Substitutions in an antibody Fv against a PPC domain-containing protein

An arginine on a helix of the target, a PPC domain-containing protein, stood out in the starting model: both antibody chains met there, offering it carboxylates and an aromatic ring. All structures and outcomes here were computed, and none was measured.

Target sequence: MIVIEIKDADLVEEIRRQAADAGVRNGVIVSLIGAVDRFTVSTMPSADPSADTITAYDLPGEITSAVGDIRNGTVHLHAGFGVEGDRVIGGHLHAATVGHWFARAYVQPVQE

Starting Fv: VH: QITLKESGPTLVKPTQTLTLTCTVSGFDVEFFWLHWIRQPPGKALEWLGVIYVFDRKFYNAAFMSRLTITKDNSKNQVVLTMNNMDPVDTATYYCAREDPYDETITYWGQGTLVTVSS VL: DIQMTQSPSSLSASVGDRVTITCKASQDVRFFLAWYQQKPGKAPKLLIYDGDKRATGVPDRFSGSGYGTDFTFTISSLQPEDIATYFCQQYRSKPLTFGQGTKLEIK

Backbone model:
Amino acid sequence: MIVIEIKDADLVEEIRRQAADAGVRNGVIVSLIGAVDRFTVSTMPSADPSADTITAYDLPGEITSAVGDIRNGTVHLHAGFGVEGDRVIGGHLHAATVGHWFARAYVQPVQE
Amino acid sequence: QITLKESGPTLVKPTQTLTLTCTVSGFDVEFFWLHWIRQPPGKALEWLGVIYVFDRKFYNAAFMSRLTITKDNSKNQVVLTMNNMDPVDTATYYCAREDPYDETITYWGQGTLVTVSS
Amino acid sequence: DIQMTQSPSSLSASVGDRVTITCKASQDVRFFLAWYQQKPGKAPKLLIYDGDKRATGVPDRFSGSGYGTDFTFTISSLQPEDIATYFCQQYRSKPLTFGQGTKLEIK
């Protein structure tokens, strides 16, 4: 298992790069903890589920859930963020800025 | 359908400021990562910079002192401004969109020729 | 900055030939390397990314291999429509940097 520390970086980009630096091309994201300053997620429009509705949220968020893996070097991560107003906003995570806070990903390498 | 189109072609004189506008359709510029890349005649492509969501920007250090990239979300445009143009800046300029899943540059504009001469 | 050096700078081959182009990075780029095709007057087209993955809709005759600093691009059986300039690009570190290109011609 590798531990990825994220600060002053994009969450998804940094997971991908640190996993690559550790020689992990395939893995499961076992846990992701921390907080972000802002994030961008996509969801499926009901009229066309093969498309993406992409939304950027300029809101600080606490990471409340994360499900994802690294498959052949590509990070796929679905996440939920607790935001002001006691709501969780989530979807397919495209980007999240880790600036004022930190994040930590625990990645278990898997064999091809 | 995803398209990107650079303004121009443009003729500028040395020392003048270049402004290029990339107009996009098929996606909202607000939510995507847009690059500016140029290709001098017969030479390799040169990366100029990228603008991410929330106006987070990265510039190539070689151009940083005279380069500005901005978004206009209401017009669905990304704008390149480059000060103090020189004949060596003559090139085809491309705007391009990064793929959000793998960090590759997959959608390119057709390019616009910028000529810098006296 | 990471410099990308391609070999050869130009290449002439016959239809059906196996064509090999190499790219050397001045620093370790892991697998963060792409190959592009550029036809005259056109924008670049992504063929290979992450060192060895084909982009969507790219024919099987195009392949890539390598890791770290030494990368290879191969066309297994050259077709007439493959006349173009091919170049590599690293995206491990900013600034993004490109190889100088290999001009491919059919004999």

Binder residues carry the prefix H: (heavy) or L: (light), and target residues carry none. Numbering runs sequentially along each chain rather than by an antibody scheme. Each design was built on and compared with the baseline, the best design up to that point.

Where H:p.Pro100Leu and H:p.Asp102Leu were made, predicted affinity fell sharply. In CDR-H3, the proline had rested against His94 and the aspartate had shared a backbone hydrogen bond with Arg16. The variant could not be placed reliably, and the pairing obscured which substitution was responsible.

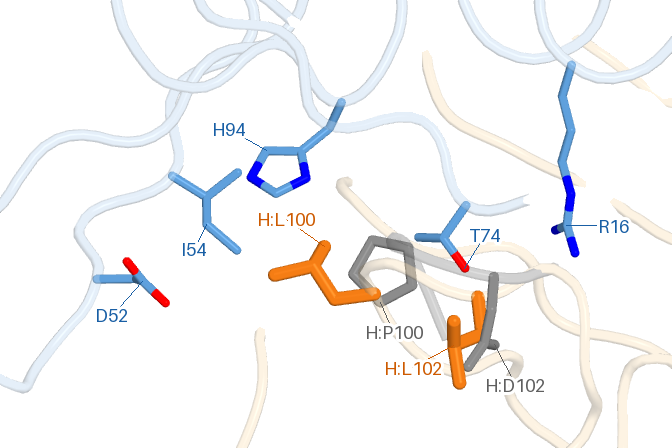
H:p.Pro100Leu and H:p.Asp102Leu near Arg16 and His94, with old side chains gray, new ones orange and target residues blue. These views use one predicted model apiece and draw its polar contacts as dashes; the text follows the consensus of the predictions, so the two can differ.

The thing to know about H:p.Phe54Lys was that it weakened the modelled interaction. This CDR-H2 ring had lain against Arg38, Ala56, Tyr57 and Asp58. The new pose was uncertain, but a flexible cation was probably a poor replacement for a flat ring, especially beside an arginine.

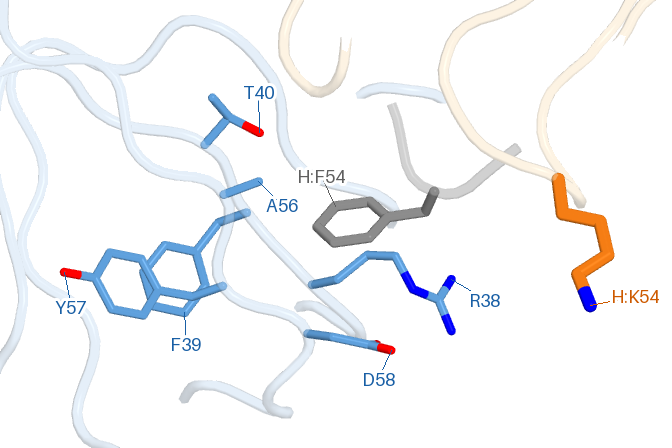
H:p.Phe54Lys, laid onto the earlier pose, with Arg38, Ala56, Tyr57 and Asp58.

Relative to the baseline, H:p.Asp102Leu alone seemed to strongly disfavor predicted complex formation, leaving no dependable pose. This sufficed to account for the first design's loss. A backbone bond to Arg16 did not obviously require aspartate, so its charge or its influence on loop shape may have mattered.

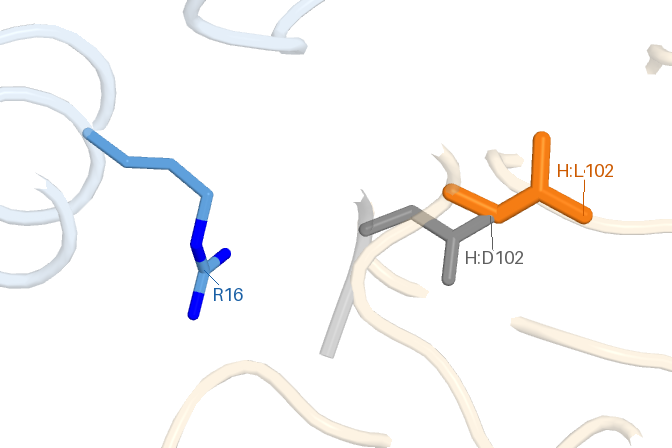
H:p.Asp102Leu beside Arg16.

With H:p.Phe32Tyr and H:p.Tyr101Asp, predicted affinity climbed, and both entered the baseline. The CDR-H1 ring touched Ile54 before and after. H:Tyr101 had hydrogen-bonded to target Asp52 and leaned on His92 and His94, whereas aspartate hydrogen-bonded to those histidines. A small acceptor plausibly suited them, although neither substitution was tested alone.

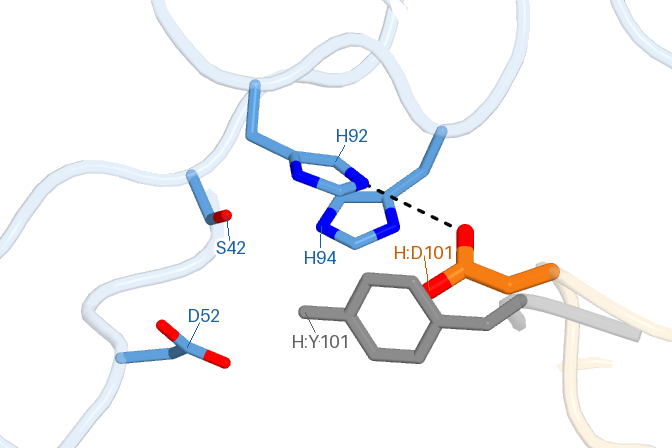
H:p.Tyr101Asp with target Ser42, Asp52, His92 and His94.

The pair H:p.Arg56Glu and H:p.Glu103Leu greatly weakened the computed interaction, and the binding geometry became unclear. The arginine had only grazed Asp8 and Asp10, while the glutamate, despite nearby Glu13, had formed salt bridges with Arg16 and Arg17. Removing those bridges could have hurt, as could bringing an acid toward the aspartates.

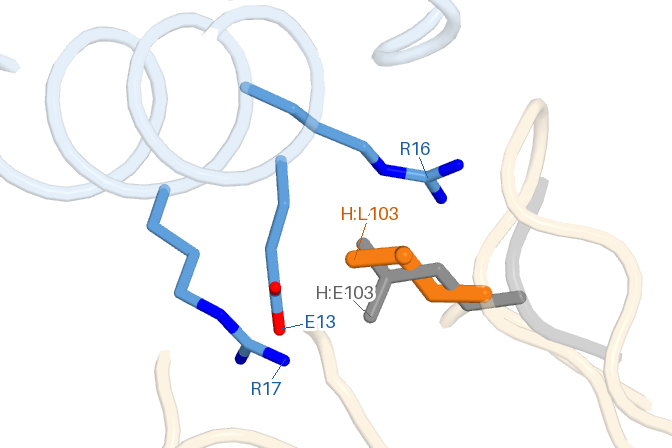
H:p.Glu103Leu with Glu13, Arg16 and Arg17.

Against the baseline, L:p.Lys53Ser appeared to make the modelled complex much less favorable. This CDR-L2 lysine had lain along Asn72 and hydrogen-bonded to its backbone. Serine was presumably too short to reach that loop, though no trustworthy structure was available to show it.

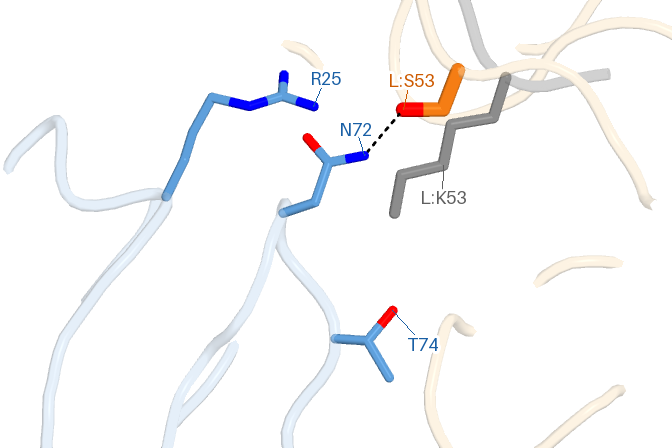
L:p.Lys53Ser with Arg25, Asn72 and Thr74.

Where L:p.Phe32Leu was made, expected affinity dropped steeply and the pose was unresolved. The CDR-L1 phenylalanine had covered Arg16, Arg17 and Ala20 on the helix. Leucine is also hydrophobic, which suggested that the ring's breadth and flatness counted here.

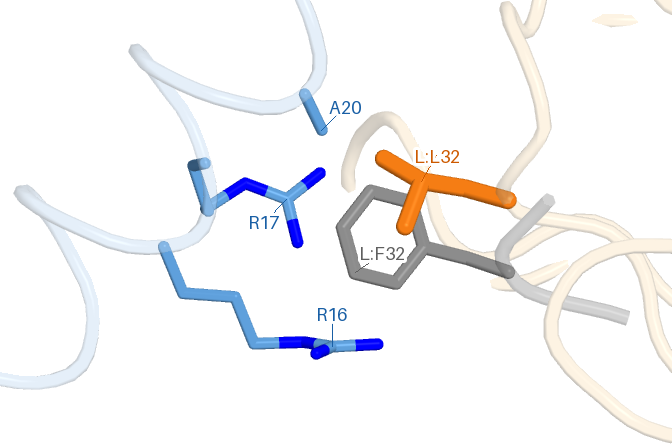
L:p.Phe32Leu with Arg16, Arg17 and Ala20.

The point about H:p.Val53Ile was that it strengthened the predicted interaction, so it was carried forward. Valine had brushed Thr40, and isoleucine brushed Ala95 as well. Larger changes lay elsewhere: H:Trp33 and H:Tyr52 settled against Glu13, the tyrosine adding a hydrogen bond, while H:Tyr32 left Ile54. The extra carbon may therefore have acted by shifting its neighbors.

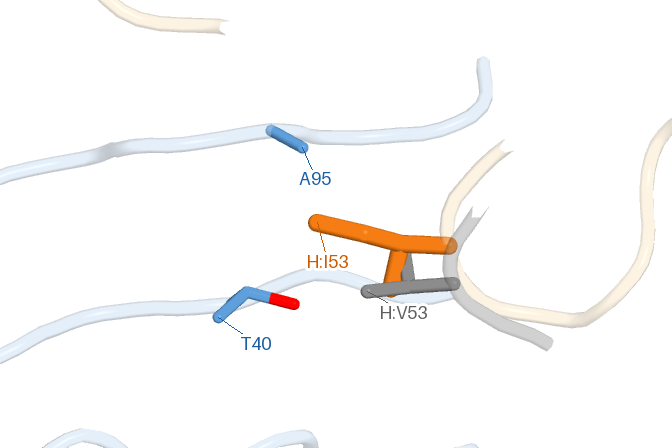
H:p.Val53Ile with Thr40 and Ala95.

Relative to this new baseline, H:p.Tyr52Lys with L:p.Asp50Leu seemed to heavily disfavor computed association, and no convincing arrangement emerged. The tyrosine had bonded to Glu13, while the aspartate had made a salt bridge with Arg16 and a backbone hydrogen bond with Arg25. Either loss could have been costly, even though lysine complemented Glu13 in charge.

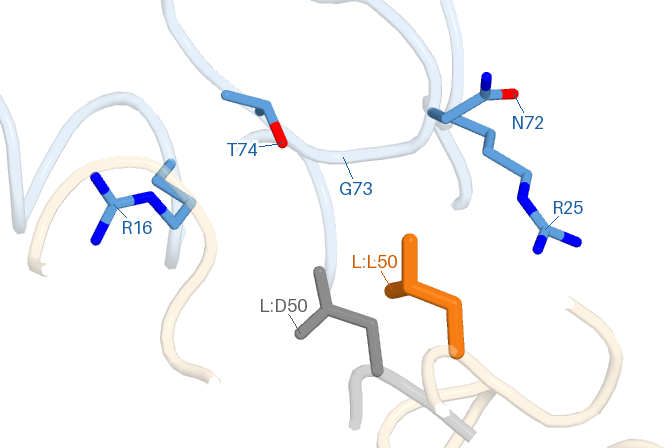
L:p.Asp50Leu with Arg16, Arg25, Asn72, Gly73 and Thr74.

When L:p.Phe32Tyr and L:p.Asp52Trp were introduced, predicted affinity fell a long way. The first added a hydroxyl to the ring over the helix, and the second replaced a salt-bridge partner of Arg25 with a bulky, neutral group. Their new contacts could not be established, nor their effects separated.

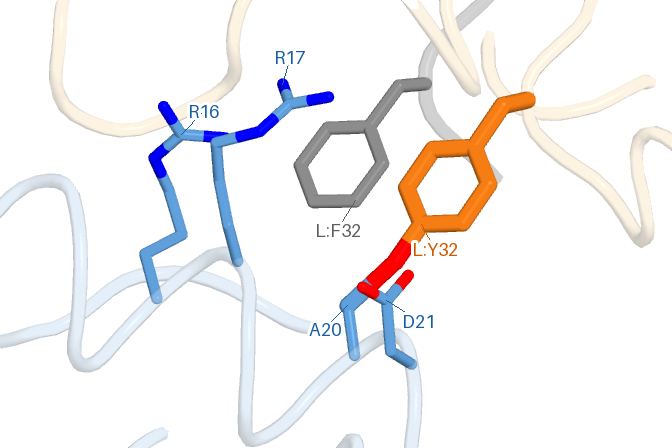
L:p.Phe32Tyr with Arg16, Arg17, Ala20 and Asp21.

Together, H:p.Pro100Leu, L:p.Arg30Lys and L:p.Arg92Tyr left the modelled interaction about as strong, and the baseline stayed. Leucine met His94 more fully than proline had, and lysine preserved the salt bridge to Asp21. Tyrosine removed a positive charge beside Arg17 but exchanged a salt bridge to Asp21 for a hydrogen bond. Elsewhere, H:Tyr32 regained Ile54 while L:Lys94 lost its bridge to Glu13, among other shifts that may have cancelled out.

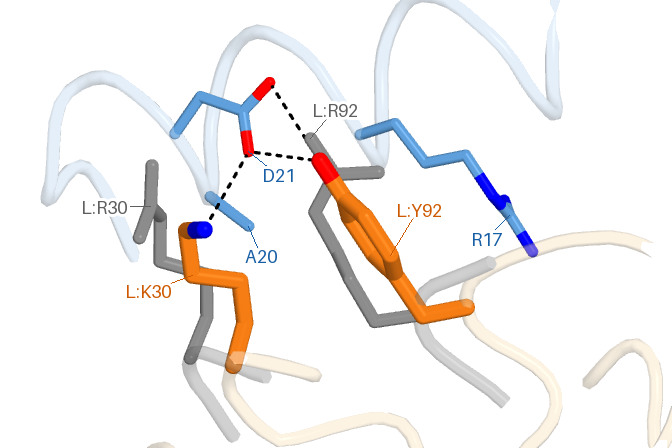
L:p.Arg92Tyr and L:p.Arg30Lys with Arg17, Ala20 and Asp21.

Compared with the baseline, H:p.Phe31Val, L:p.Phe32Leu and L:p.Lys53Thr were predicted to disfavor the complex severely, with no settled pose. H:Phe31 had contacted the strand at Ile54, Thr55 and Ala56. Little could be learned about its replacement, because the leucine had already been damaging alone, as had another shortening of L:Lys53.

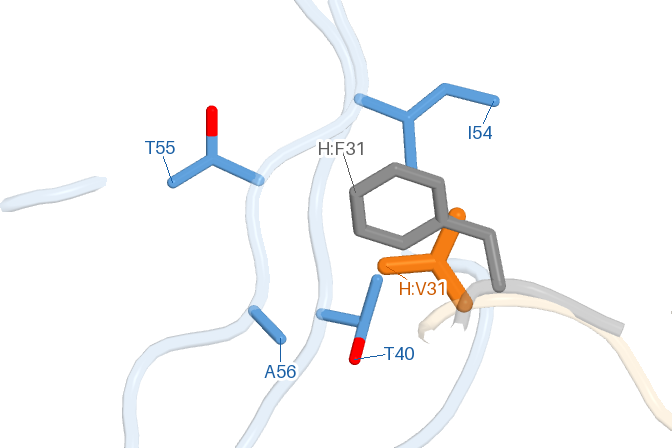
H:p.Phe31Val with Thr40, Ile54, Thr55 and Ala56.

Where H:p.Phe31Val, H:p.Trp33Phe and L:p.Arg92Tyr were combined, predicted affinity rose, and all three joined the baseline. Valine kept the strand contacts, and H:Phe33 sat against Ala95, whereas tryptophan had met Asp10 and Glu13. L:Tyr92 retained the backbone bond to Arg17 without the like charge, and hydrogen-bonded to Asp21. Packing also appeared between H:Tyr32 and Ile54, H:Ile53 and Phe39, and H:Pro100 and His94. Smaller CDR-H1 side chains perhaps allowed a closer fit, but no single substitution could be credited.

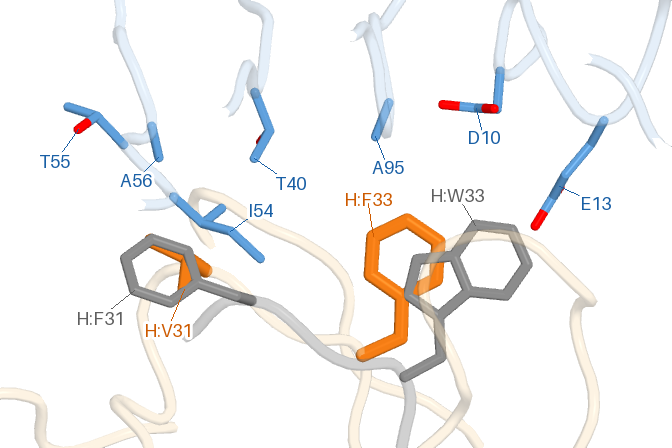
H:p.Phe31Val and H:p.Trp33Phe with Asp10, Glu13, Ile54, Thr55, Ala56 and Ala95.

The thing to know about H:p.Val31Asn with H:p.Glu103Trp was that they greatly weakened the computed interaction. Asparagine hydrogen-bonded to the backbone of Ile54 and Ala56, and tryptophan lay against Val12, Glu13 and Arg16. However, the glutamate's bridges to Arg16 and Arg17 vanished, as did the bond from L:Tyr91 to Arg17 and some CDR-H2 packing. The new contacts apparently did not repay those losses.

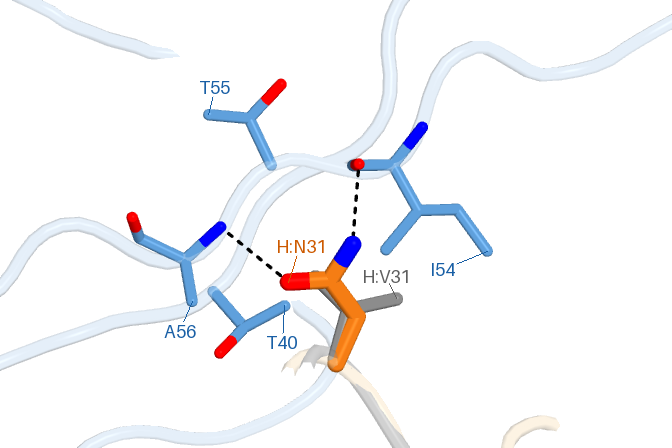
H:p.Val31Asn with Thr40, Ile54, Thr55 and Ala56.

Relative to the baseline, L:p.Phe32Tyr alone seemed to strongly disfavor modelled complex formation. The ring kept its helix contacts and even gained a hydrogen bond to the Arg16 backbone. Yet H:Val31 lost Thr55, H:Ile53 lost Phe39 and L:Arg30 lost Ala20, so accommodating the hydroxyl may have unsettled the wider interface.

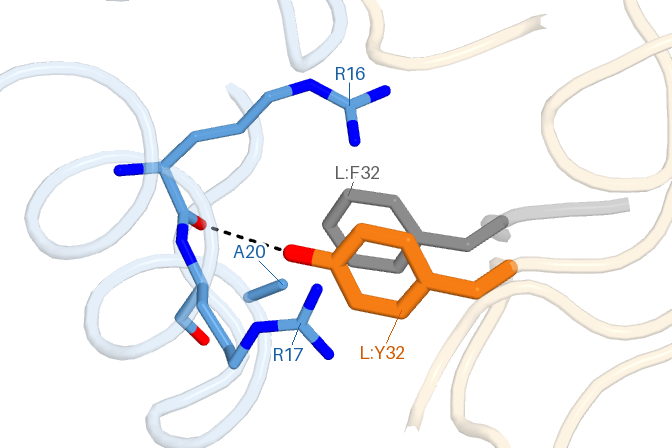
L:p.Phe32Tyr with Arg16, Arg17 and Ala20.

With H:p.Glu98Gln and H:p.Thr104Val, predicted affinity was roughly preserved, and neither was kept. Glutamine replaced a like-charge approach to Glu13 with a hydrogen bond, while neither H:Thr104 nor H:Val104 engaged the target consistently. New salt bridges joined H:Arg56 to Asp8 and H:Asp102 to Arg16, so the contacts did not explain the absence of a gain.

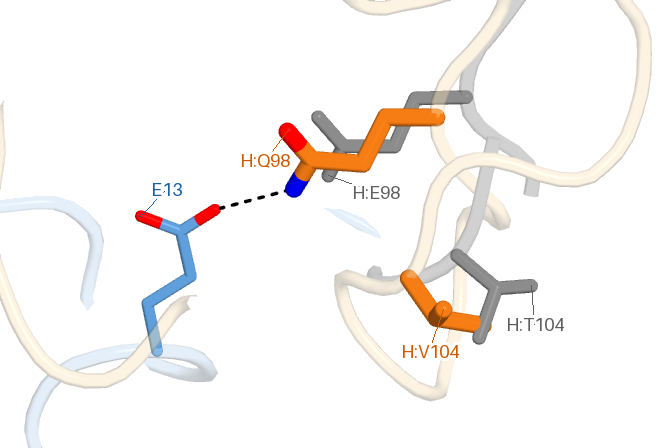
H:p.Glu98Gln and H:p.Thr104Val with Glu13.

The substitution H:p.Pro100His left the predicted interaction essentially alone and was not adopted. Histidine rested on His94 as proline had, suggesting that this contact did not demand a particular side chain.

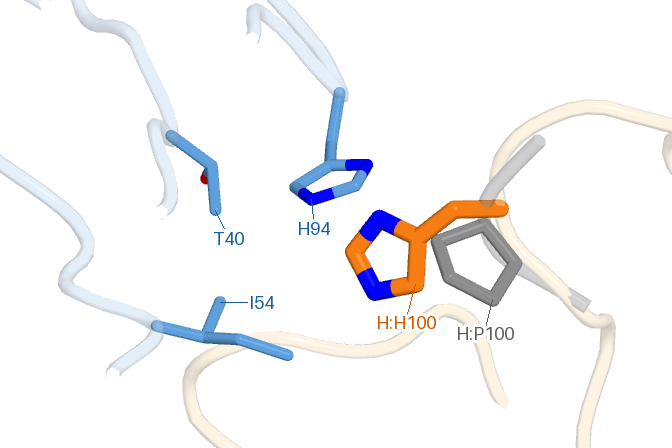
H:p.Pro100His with Thr40, Ile54 and His94.

The best design overall carried H:p.Phe31Val, H:p.Phe32Tyr, H:p.Trp33Phe, H:p.Val53Ile, H:p.Tyr101Asp and L:p.Arg92Tyr. It was predicted to be far better than the start, and its interface was modelled with confidence.

Best Fv: VH: QITLKESGPTLVKPTQTLTLTCTVSGFDVEVYFLHWIRQPPGKALEWLGVIYIFDRKFYNAAFMSRLTITKDNSKNQVVLTMNNMDPVDTATYYCAREDPDDETITYWGQGTLVTVSS VL: DIQMTQSPSSLSASVGDRVTITCKASQDVRFFLAWYQQKPGKAPKLLIYDGDKRATGVPDRFSGSGYGTDFTFTISSLQPEDIATYFCQQYYSKPLTFGQGTKLEIK

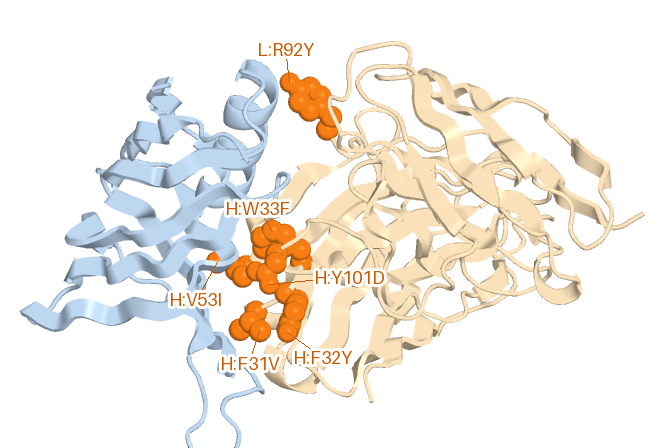
The whole final complex, with the target pale blue, the binder pale orange and side chains that differ from the start as orange spheres.

The predictions favored acidic residues around Arg16, Arg17 and Arg25. The evidence was direct for H:Asp102, and came from paired substitutions for H:Glu103, L:Asp50 and L:Asp52. They also favored L:Phe32 over the helix, the long L:Lys53 reaching Asn72, the H:Phe54 ring beside Arg38 and Tyr57, and the slightly larger aliphatic H:Ile53. In combinations, they preferred a small acceptor facing His92 and His94, the more compact H:Val31 and H:Phe33, and neutral L:Tyr92 beside Arg17, while H:Pro100 tolerated replacement. The changes to avoid were exchanging the arginine-facing acids for hydrophobic residues, shortening L:Lys53, putting lysine in place of H:Phe54, and altering L:Phe32 even to leucine or tyrosine.